Biochemist: Which surface of the target does this nanobody cover? The target is a sensor histidine kinase from Staphylococcus hyicus, possibly just one domain, and both chains are numbered sequentially.

Target: MNALDYELELESYVINDFVQEQFMSYFNQFHEKGMVVTFHMPTSYRAFIHHESMIRVLDNVTQNSLRYGNNIVNVSIQELQDDLIVCIQNDTMLDLRTEQLSHLFERSYTLDESRTQQQTGVGLYIVKTLMLRQQGDASIQFNQPMFEMRLTLKRDTACVT

Starting nanobody: QVQLQESGGGLVQAGGSLRLSCAASGGTSSLRTMAWFRQAPGKAREFAAGILLSDGSTDYEDSVKGRFTISRDNAKNTMYLQMNSLKPEDTAVYYCAATRIALVGRMDPIRLYNYWGKGTQVTVSS

Here is the predicted structure of the unmutated complex.
């Protein structure tokens, strides 16, 4: 918190571009793993974000989908009142219990309870932390076999063209 | 290597029609979305119409909606653009484009298209 307690300025950005660019940078890896990437973005949205923080968030989420995804990655943006929800959904072979879902954002949590180091656990803590600092949130839904990361952002409702 | 070849461009009077074709060859089984972009003199290249190969769903830029129809023939690996009620402002080089990303709803982000044809000129005279 200390190094990042300086006043963070949120700026308006086309969030579609951020998300699309992040997945494009990993596209060959998704393709080599046999995963199909689908963008469902019928509307262009602007959101208030901290640029550098959102890059880190999307990098972690994208790497998670690549590591644990099986066949598909679906990326969409939903409008909810004054918020936008970026939804990043992948199928997975992991069998996640409801108990595990409540812990996925904890700093030391790992999906492998045998104590092998787990990049996912640290990465999801960082995702939650950076989203909260942007006046947003991060949450997970899991309906076997579909894992969904939901990133909540403040929508910029100014002129959209 | 995916290769795209356009055909069907030419000179036509306002109110007339043209049909553009785009033949795709090489490694085409990985393609998910195809589109037509156009570039008028002195302007940026812009989206005109797109089609998702899996289900045939389409997307159109507002200025061509109702006049242009995109379609495909998967057996021939060919995409078509039927252009009716042509106007002088439709004068442009028309480019065939393709991507391995499935685009649902909006297909217009040009940066998502990895494969491009050389373009075919369409000129609409008054």
């Amino acid at each position: 918190m200390n190094a990042l307690d300086y006043e963070l300025e949120l700026e308006s950005y086309v969030i579609n571009d951020f998300v699309q660019e992040q997945f494009m940078s990993y596209f060959n890896q998704f393709h080599e793993k046999g995963m199909v990437v689908t963008f469902h973005m019928p509307t262009s949205y602007r959101a208030f974000i901290h640029h550098e923080s959102m890059i880190r968030v999307l990098d972690n989420v994208t790497q998670n989908s690549l590591r644990y995804g099986n066949n598909i990655v679906n990326v969409s943006i939903q409008e909810l009142q004054d918020d936008l929800i970026v939804c990043i959904q992948n199928d997975t072979m992991l069998d996640l219990r409801t108990e595990q879902l409540s812990h996925l954002f904890e700093r030391s949590y790992t999906l492998d309870e045998s104590r092998t180091q787990q990049q996912t656990g640290v990465g999801l803590y960082i995702v939650k932390t950076l989203m909260l600092r942007q006046q947003g949130d991060a949450s997970i839904q899991f309906n076997q076999p579909m894992f969904e990361m939901r990133l909540t952002l403040k929508r910029d409702t100014a002129c959209v063209t | 290597q995916v290769q795209l070849q356009e055909s069907g461009g030419g000179l036509v009077q306002a109110g007339g029609s043209l049909r553009l074709s785009c033949a795709a060859s090489g490694g085409t089984s990985s393609l998910r979305t195809m589109a037509w972009f156009r570039q008028a003199p002195g302007k940026a290249r812009e989206f005109a119409a797109g089609i998702l190969l899996s289900d045939g769903s389409t997307d159109y830029e507002d200025s061509v909606k109702g006049r242009f129809t995109i379609s495909r023939d998967n057996a021939k690996n060919t995409m078509y653009l039927q252009m009716n009620s042509l106007k002088p402002e439709d004068t442009a080089v028309y480019y065939c484009a393709a991507t391995r990303i499935a685009l649902v709803g909006r297909m217009d982000p040009i940066r998502l298209y990895n494969y491009w044809g050389k373009g075919t000129q369409v000129t609409v005279s008054s």

Structural biologist: Its CDR3 covers a helix running from target Asp17 to His31, the neighbouring strand from Val36 to Phe39, and the loop beyond. All structures and binding effects here are predictions, not measurements. The starting nanobody is our reference, and each step modifies the best design so far.

Biochemist: After Val104Met/Arg111Ser in the binder, how well does it bind?

Structural biologist: Less well, by prediction, so the reference stays. Met104 keeps valine's backbone hydrogen bond to target Phe39 and adds contacts with Thr38 and Met41. But Ser111 gives up arginine's salt bridges to target Asp17 and Glu21 and its hydrogen bond to Gln20. Serine is probably too short to serve that polar patch.

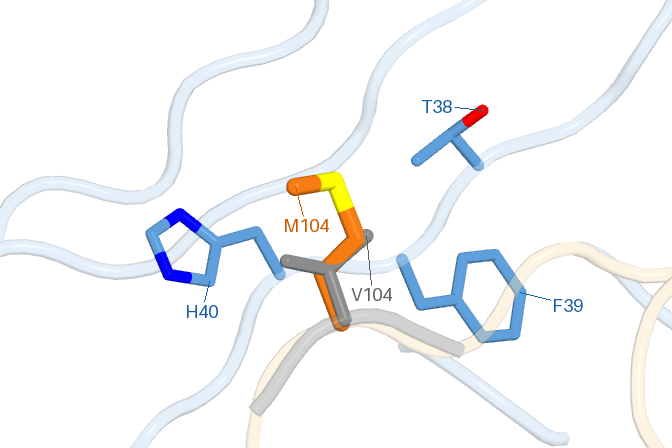
Val104Met beside target Thr38, Phe39 and His40, with the old side chain gray, the new one orange and target residues blue. Here and below, any dashes link polar atoms that lie close in one sampled model; the text counts only contacts that most of the models share.

Biochemist: True or false: Arg100Asp/Asn114Phe strengthens binding.

Structural biologist: True, predicted binding improves, and this becomes the reference. Asp100 keeps arginine's contact with target Phe27 but loses His31. Where Asn114 only grazes target Met24, Phe114 rests against Met24 and Phe27. Covering those hydrophobic side chains plausibly helps, although neither substitution is isolated.

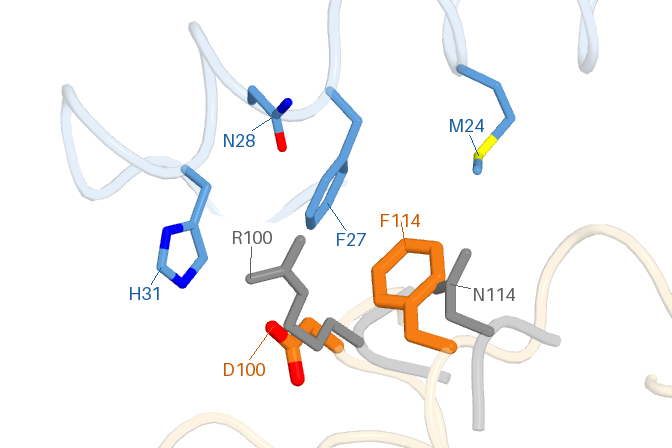
Arg100Asp/Asn114Phe near target Met24, Phe27 and His31.

Biochemist: Would Gly105Tyr/Leu112Tyr count as affinity maturation?

Structural biologist: No, predicted affinity erodes sharply, and the pair is dropped. In the reference, Gly105 skims target Pro42, while Leu112 nestles against Gln20, Met24 and Phe39. The variant has no reliable placement, so crowding by either tyrosine is only a guess.

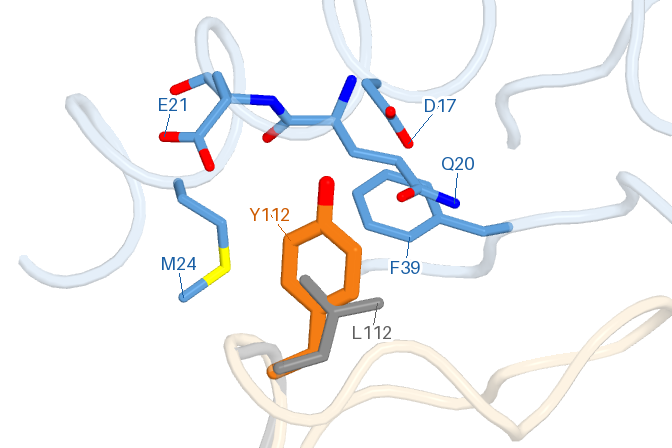
Leu112Tyr overlaid on the reference pose, near target Gln20, Met24 and Phe39.

Biochemist: In what direction, if any, would Leu103Met/Leu112Val move binding?

Structural biologist: Steeply downward in the prediction, so we keep the reference. Met103 touches target Phe39 as leucine does. The shorter Val112 retains Met24 and Phe39 but misses Gln20. Binder Arg111 also loses its salt bridge to Asp17, and Val104 its backbone bond to Met41, suggesting that the loop settles differently.

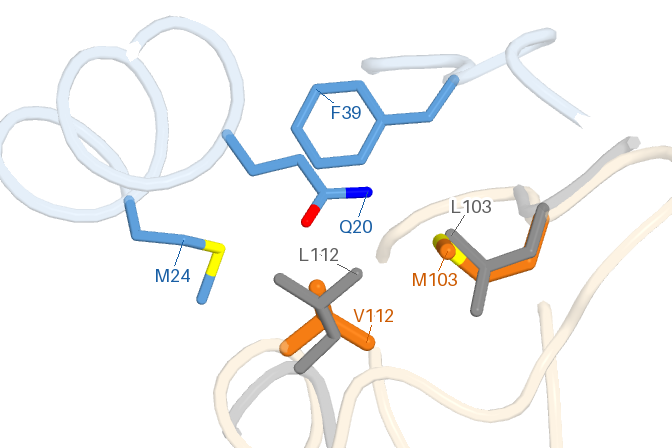
Leu103Met/Leu112Val against target Gln20, Met24 and Phe39.

Biochemist: Does Val104His/Arg106Thr do anything to binding?

Structural biologist: Yes, it is predicted to weaken it greatly, and is set aside. Reference Val104 bonds through its backbone to target Phe39 and Met41 and leans on His40, while Arg106 meets Pro42. Valine favors an extended backbone, which histidine may support less well, but the variant's position is too uncertain to tell.

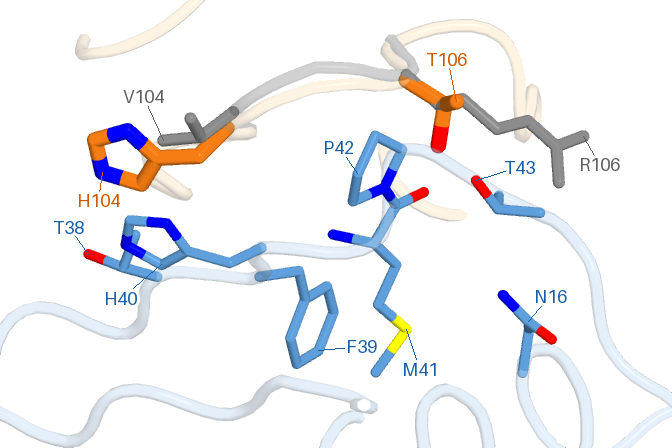
Val104His/Arg106Thr overlaid on the reference pose, along target Thr38 to Thr43.

Biochemist: How well does the binder do with Arg32Tyr/Leu112Tyr?

Structural biologist: Probably far less well, so the reference holds. Arg32, in CDR1, normally contacts target Val36, but this variant yields no trustworthy pose. Both designs carrying Tyr112 fare badly, hinting that its ring does not fit leucine's place between helix and strand.

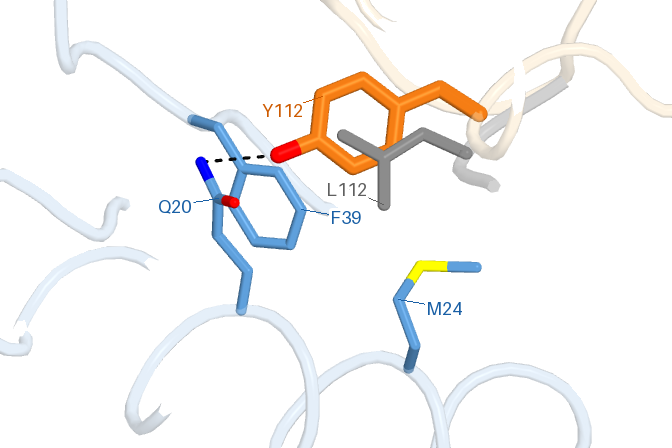
Leu112Tyr near target Gln20, Met24 and Phe39.

Biochemist: True or false: Asp100Gly/Pro109Ala strengthens binding.

Structural biologist: False; predicted binding is essentially unchanged, as is the reference. Gly100 reduces aspartate's contact with target Phe27 to a brush, and Ala109, like proline, hardly reaches Gln20. Neither original side chain seems to contribute much here.

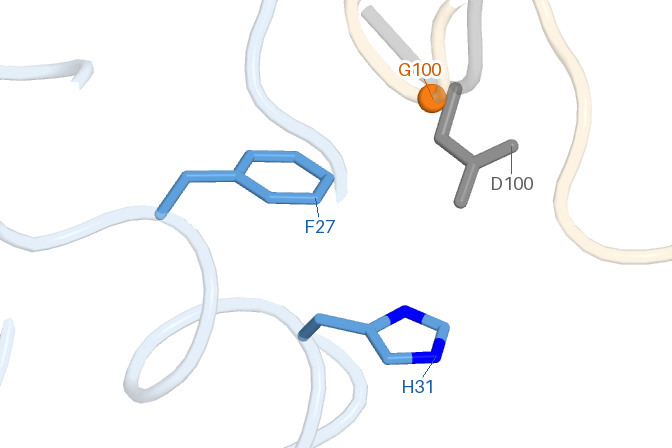
Asp100Gly near target Phe27 and His31.

Biochemist: Would Pro109Ala/Leu112Ile mature affinity?

Structural biologist: No, modelled affinity falls, and we discard it. Ala109 still only grazes target Gln20 and was tolerated in the previous step, so suspicion falls on Ile112. Like valine, it keeps Met24 and Phe39 but loses Gln20, and the same links to Asp17 and Met41 disappear. Branching next to the backbone may be the wrong shape here.

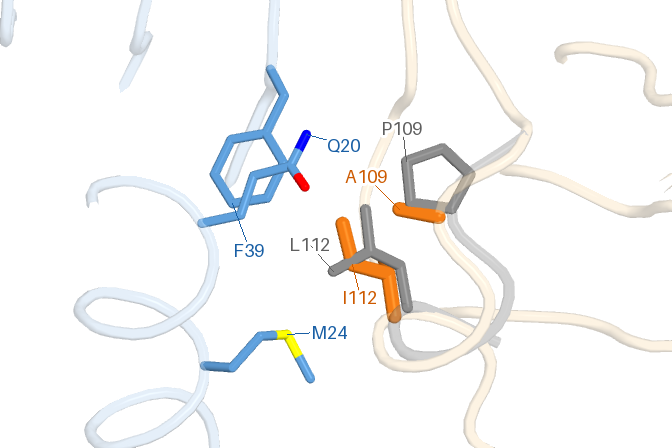
Pro109Ala/Leu112Ile near target Gln20, Met24 and Phe39.

Biochemist: Which way, if any, would Leu103Ile/Leu112Arg move binding?

Structural biologist: Far downward, as computed, leaving the reference in place. Both original leucines touch target Phe39, and no dependable pose emerges without them. Burying arginine's charge beside Met24 and Phe39 could be costly, though Ile103 may share the blame.

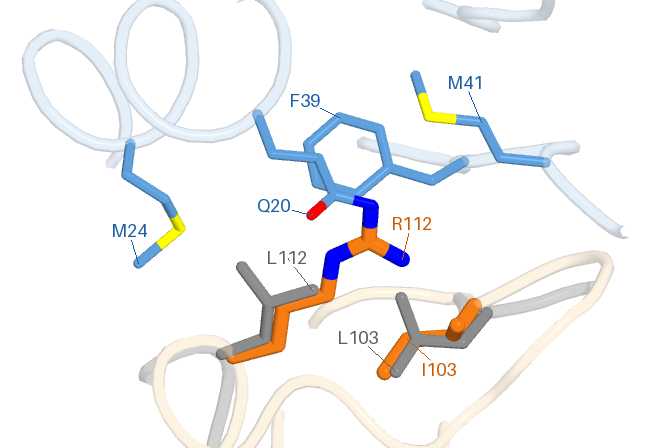
Leu103Ile/Leu112Arg overlaid on the reference pose, near target Gln20, Met24 and Phe39.

Biochemist: Does Asp100Lys/Ile101Leu affect binding at all?

Structural biologist: Yes, predicted binding weakens greatly, so neither is kept. Lys100 retains target Phe27 and adds a hydrogen bond to His31. Leu101 meets Met24, Phe27, Val37 and Phe39, just as isoleucine does. Binder Arg32 loses Val36, but the contacts do not really explain so large a drop.

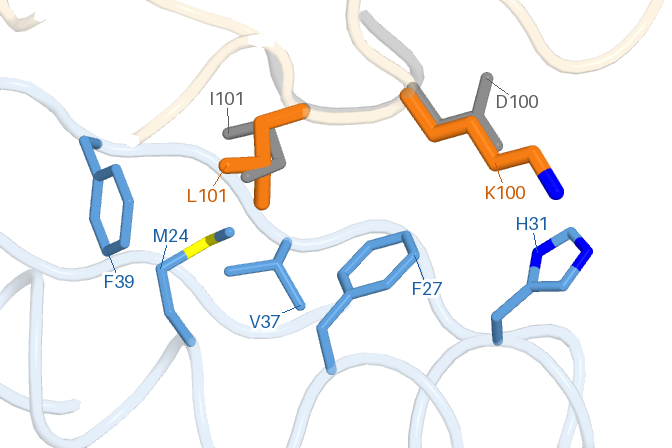
Asp100Lys/Ile101Leu among target Met24, Phe27, His31, Val37 and Phe39.

Biochemist: After Asp100Tyr/Phe114Pro, how well does it bind?

Structural biologist: Better, by prediction, making this the new reference. Tyr100 lies against target His31 as well as Phe27, and an aromatic ring plausibly suits those rings better than aspartate does. Pro114 keeps Phe27 but gives up Met24. Binder Pro109 and Arg111 close in on Gln20, while Val104 loses its bond to Met41. Proline may stiffen the loop, but the credit belongs to the pair.

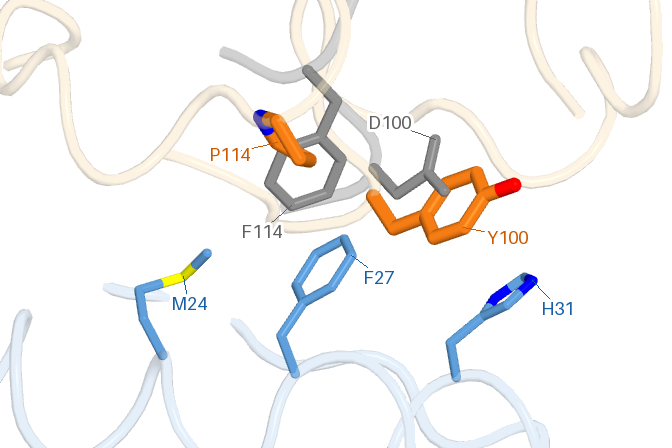
Asp100Tyr/Phe114Pro beside target Met24, Phe27 and His31.

Biochemist: True or false: Tyr100Gly/Ile101Leu strengthens binding.

Structural biologist: False; predicted binding gets much weaker, and the reference stands. Gly100 loses target His31 and scarcely meets Phe27, Leu101 loses Phe39, and binder Pro114 slips off Phe27. Leu101 has now featured in both this large drop and an earlier one, so its shape is suspect, though removing tyrosine's ring probably matters too.

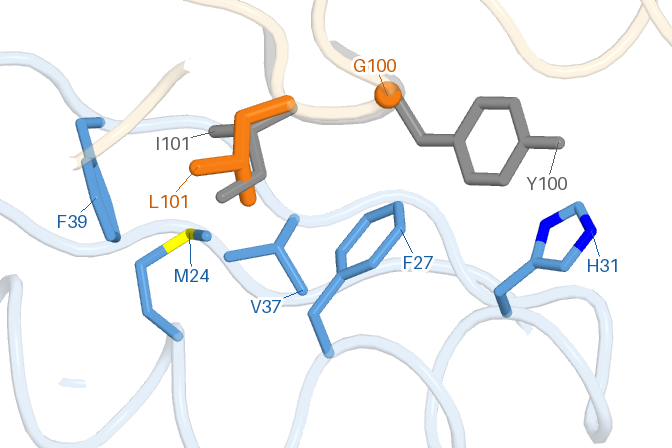
Tyr100Gly/Ile101Leu near target Phe27, His31 and Phe39.

Biochemist: Would Leu103Met/Arg111Tyr be an affinity-maturing change?

Structural biologist: No, predicted affinity stays flat, and it is not carried forward. Met103 loosens against target Phe39. Tyr111 gives up the salt bridge but hydrogen-bonds to Asp17 and Gln20 and still contacts Glu21, while binder Val104 regains Met41. Reach and hydrogen bonding may therefore stand in for charge. Tolerance of Met103 also points to Val112 as the earlier problem.

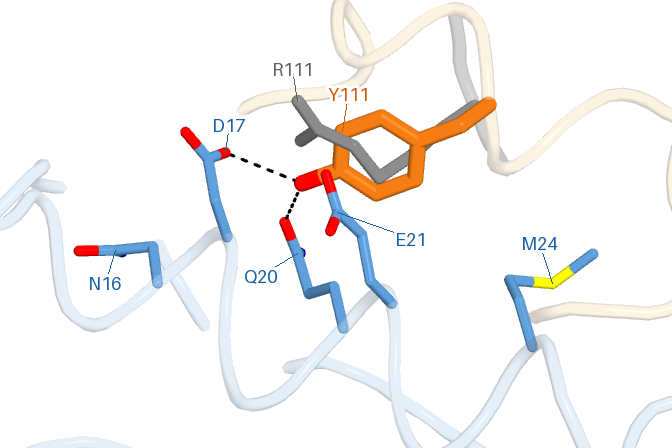
Arg111Tyr facing target Asp17, Gln20 and Glu21.

Biochemist: In what direction, if any, would Ile101Phe/Ala102Val move binding?

Structural biologist: Upward in the prediction, and it becomes the reference. Phe101 keeps isoleucine's partners and also reaches target Phe23, apparently filling the hydrophobic groove more completely. Val102 preserves alanine's backbone bonds to Val37 and Phe39 and its contact with Thr38, and valine suits such strand pairing. Binder Arg111 gains a salt bridge to Glu21, though Arg32 loses Val36. Either substitution could be responsible.

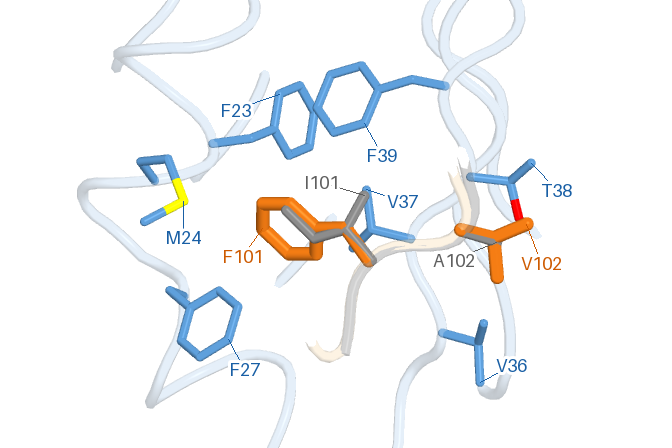
Ile101Phe/Ala102Val against target Phe23, Met24, Phe27 and Val37 to Phe39.

Biochemist: Does Phe101Met/Leu103Phe do anything to binding?

Structural biologist: Yes, it is expected to weaken it, so we retain the reference. Met101 loses target Phe23 and Met24, and Phe103, despite its size, makes only glancing contact with Phe39. Binder Arg106 also lets go of Pro42 and Ser44. A less well filled groove is one likely cause.

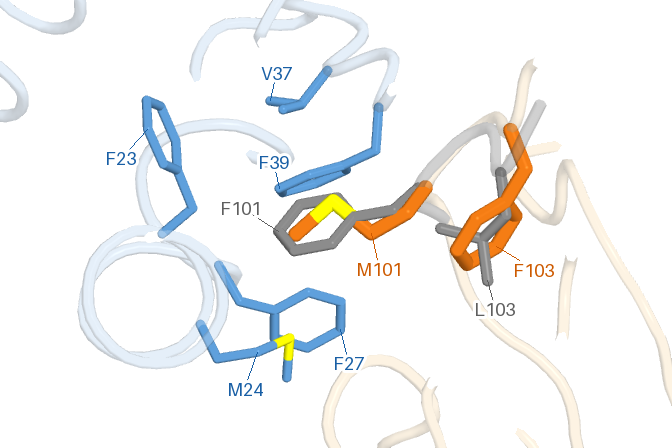
Phe101Met/Leu103Phe near target Phe23, Met24 and Phe39.

Biochemist: And how well does it bind after Arg106Thr/Pro109Gln?

Structural biologist: Probably about as well as before, so the reference remains. Thr106 trades arginine's contact with target Pro42 and hydrogen bond to Ser44 for contact with Phe39 and a hydrogen bond to the Met41 backbone. Gln109 meets Gln20 as proline does. Tolerance of Thr106 makes His104 the likelier cause of that earlier pair's drop.

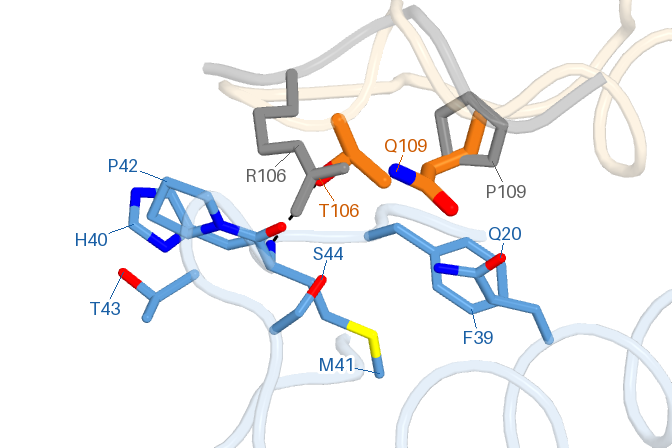
Arg106Thr/Pro109Gln near target Gln20 and Phe39 to Ser44.

Biochemist: Which design comes out best overall?

Structural biologist: The one carrying Arg100Tyr/Ile101Phe/Ala102Val/Asn114Pro relative to the start. It is predicted to bind far better, with a confidently modelled interface.

Its sequence: QVQLQESGGGLVQAGGSLRLSCAASGGTSSLRTMAWFRQAPGKAREFAAGILLSDGSTDYEDSVKGRFTISRDNAKNTMYLQMNSLKPEDTAVYYCAATYFVLVGRMDPIRLYPYWGKGTQVTVSS

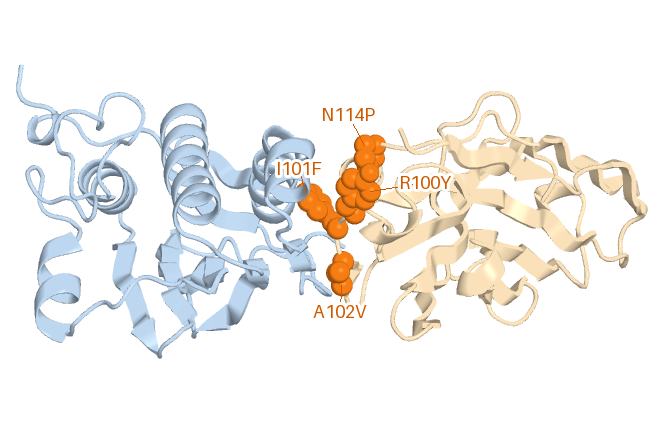
The whole final complex, with the target pale blue, the binder pale orange and side chains that differ from the start as orange spheres.

Biochemist: So what does this target want from a binder?

Structural biologist: The predictions favor a hydrophobic CDR3 paired with the target's strand. Binder Phe101 fills the groove formed by target Phe23, Met24, Phe27, Val37 and Phe39, with Tyr100 and Pro114 covering Phe27 alongside. Valines at 102 and 104 suit the backbone pairing, and Leu112 fits between Gln20, Met24 and Phe39. Position 111 favors a long hydrogen-bond donor, arginine or tyrosine, facing Asp17, Gln20 and Glu21. Positions 106 and 109 look more permissive, and 103 accepts leucine or methionine.

The predictions argue against tyrosine, arginine, valine or isoleucine at 112, leucine or methionine at 101, histidine at 104 and serine at 111. Because the substitutions all come in pairs, these preferences for individual positions remain inferences.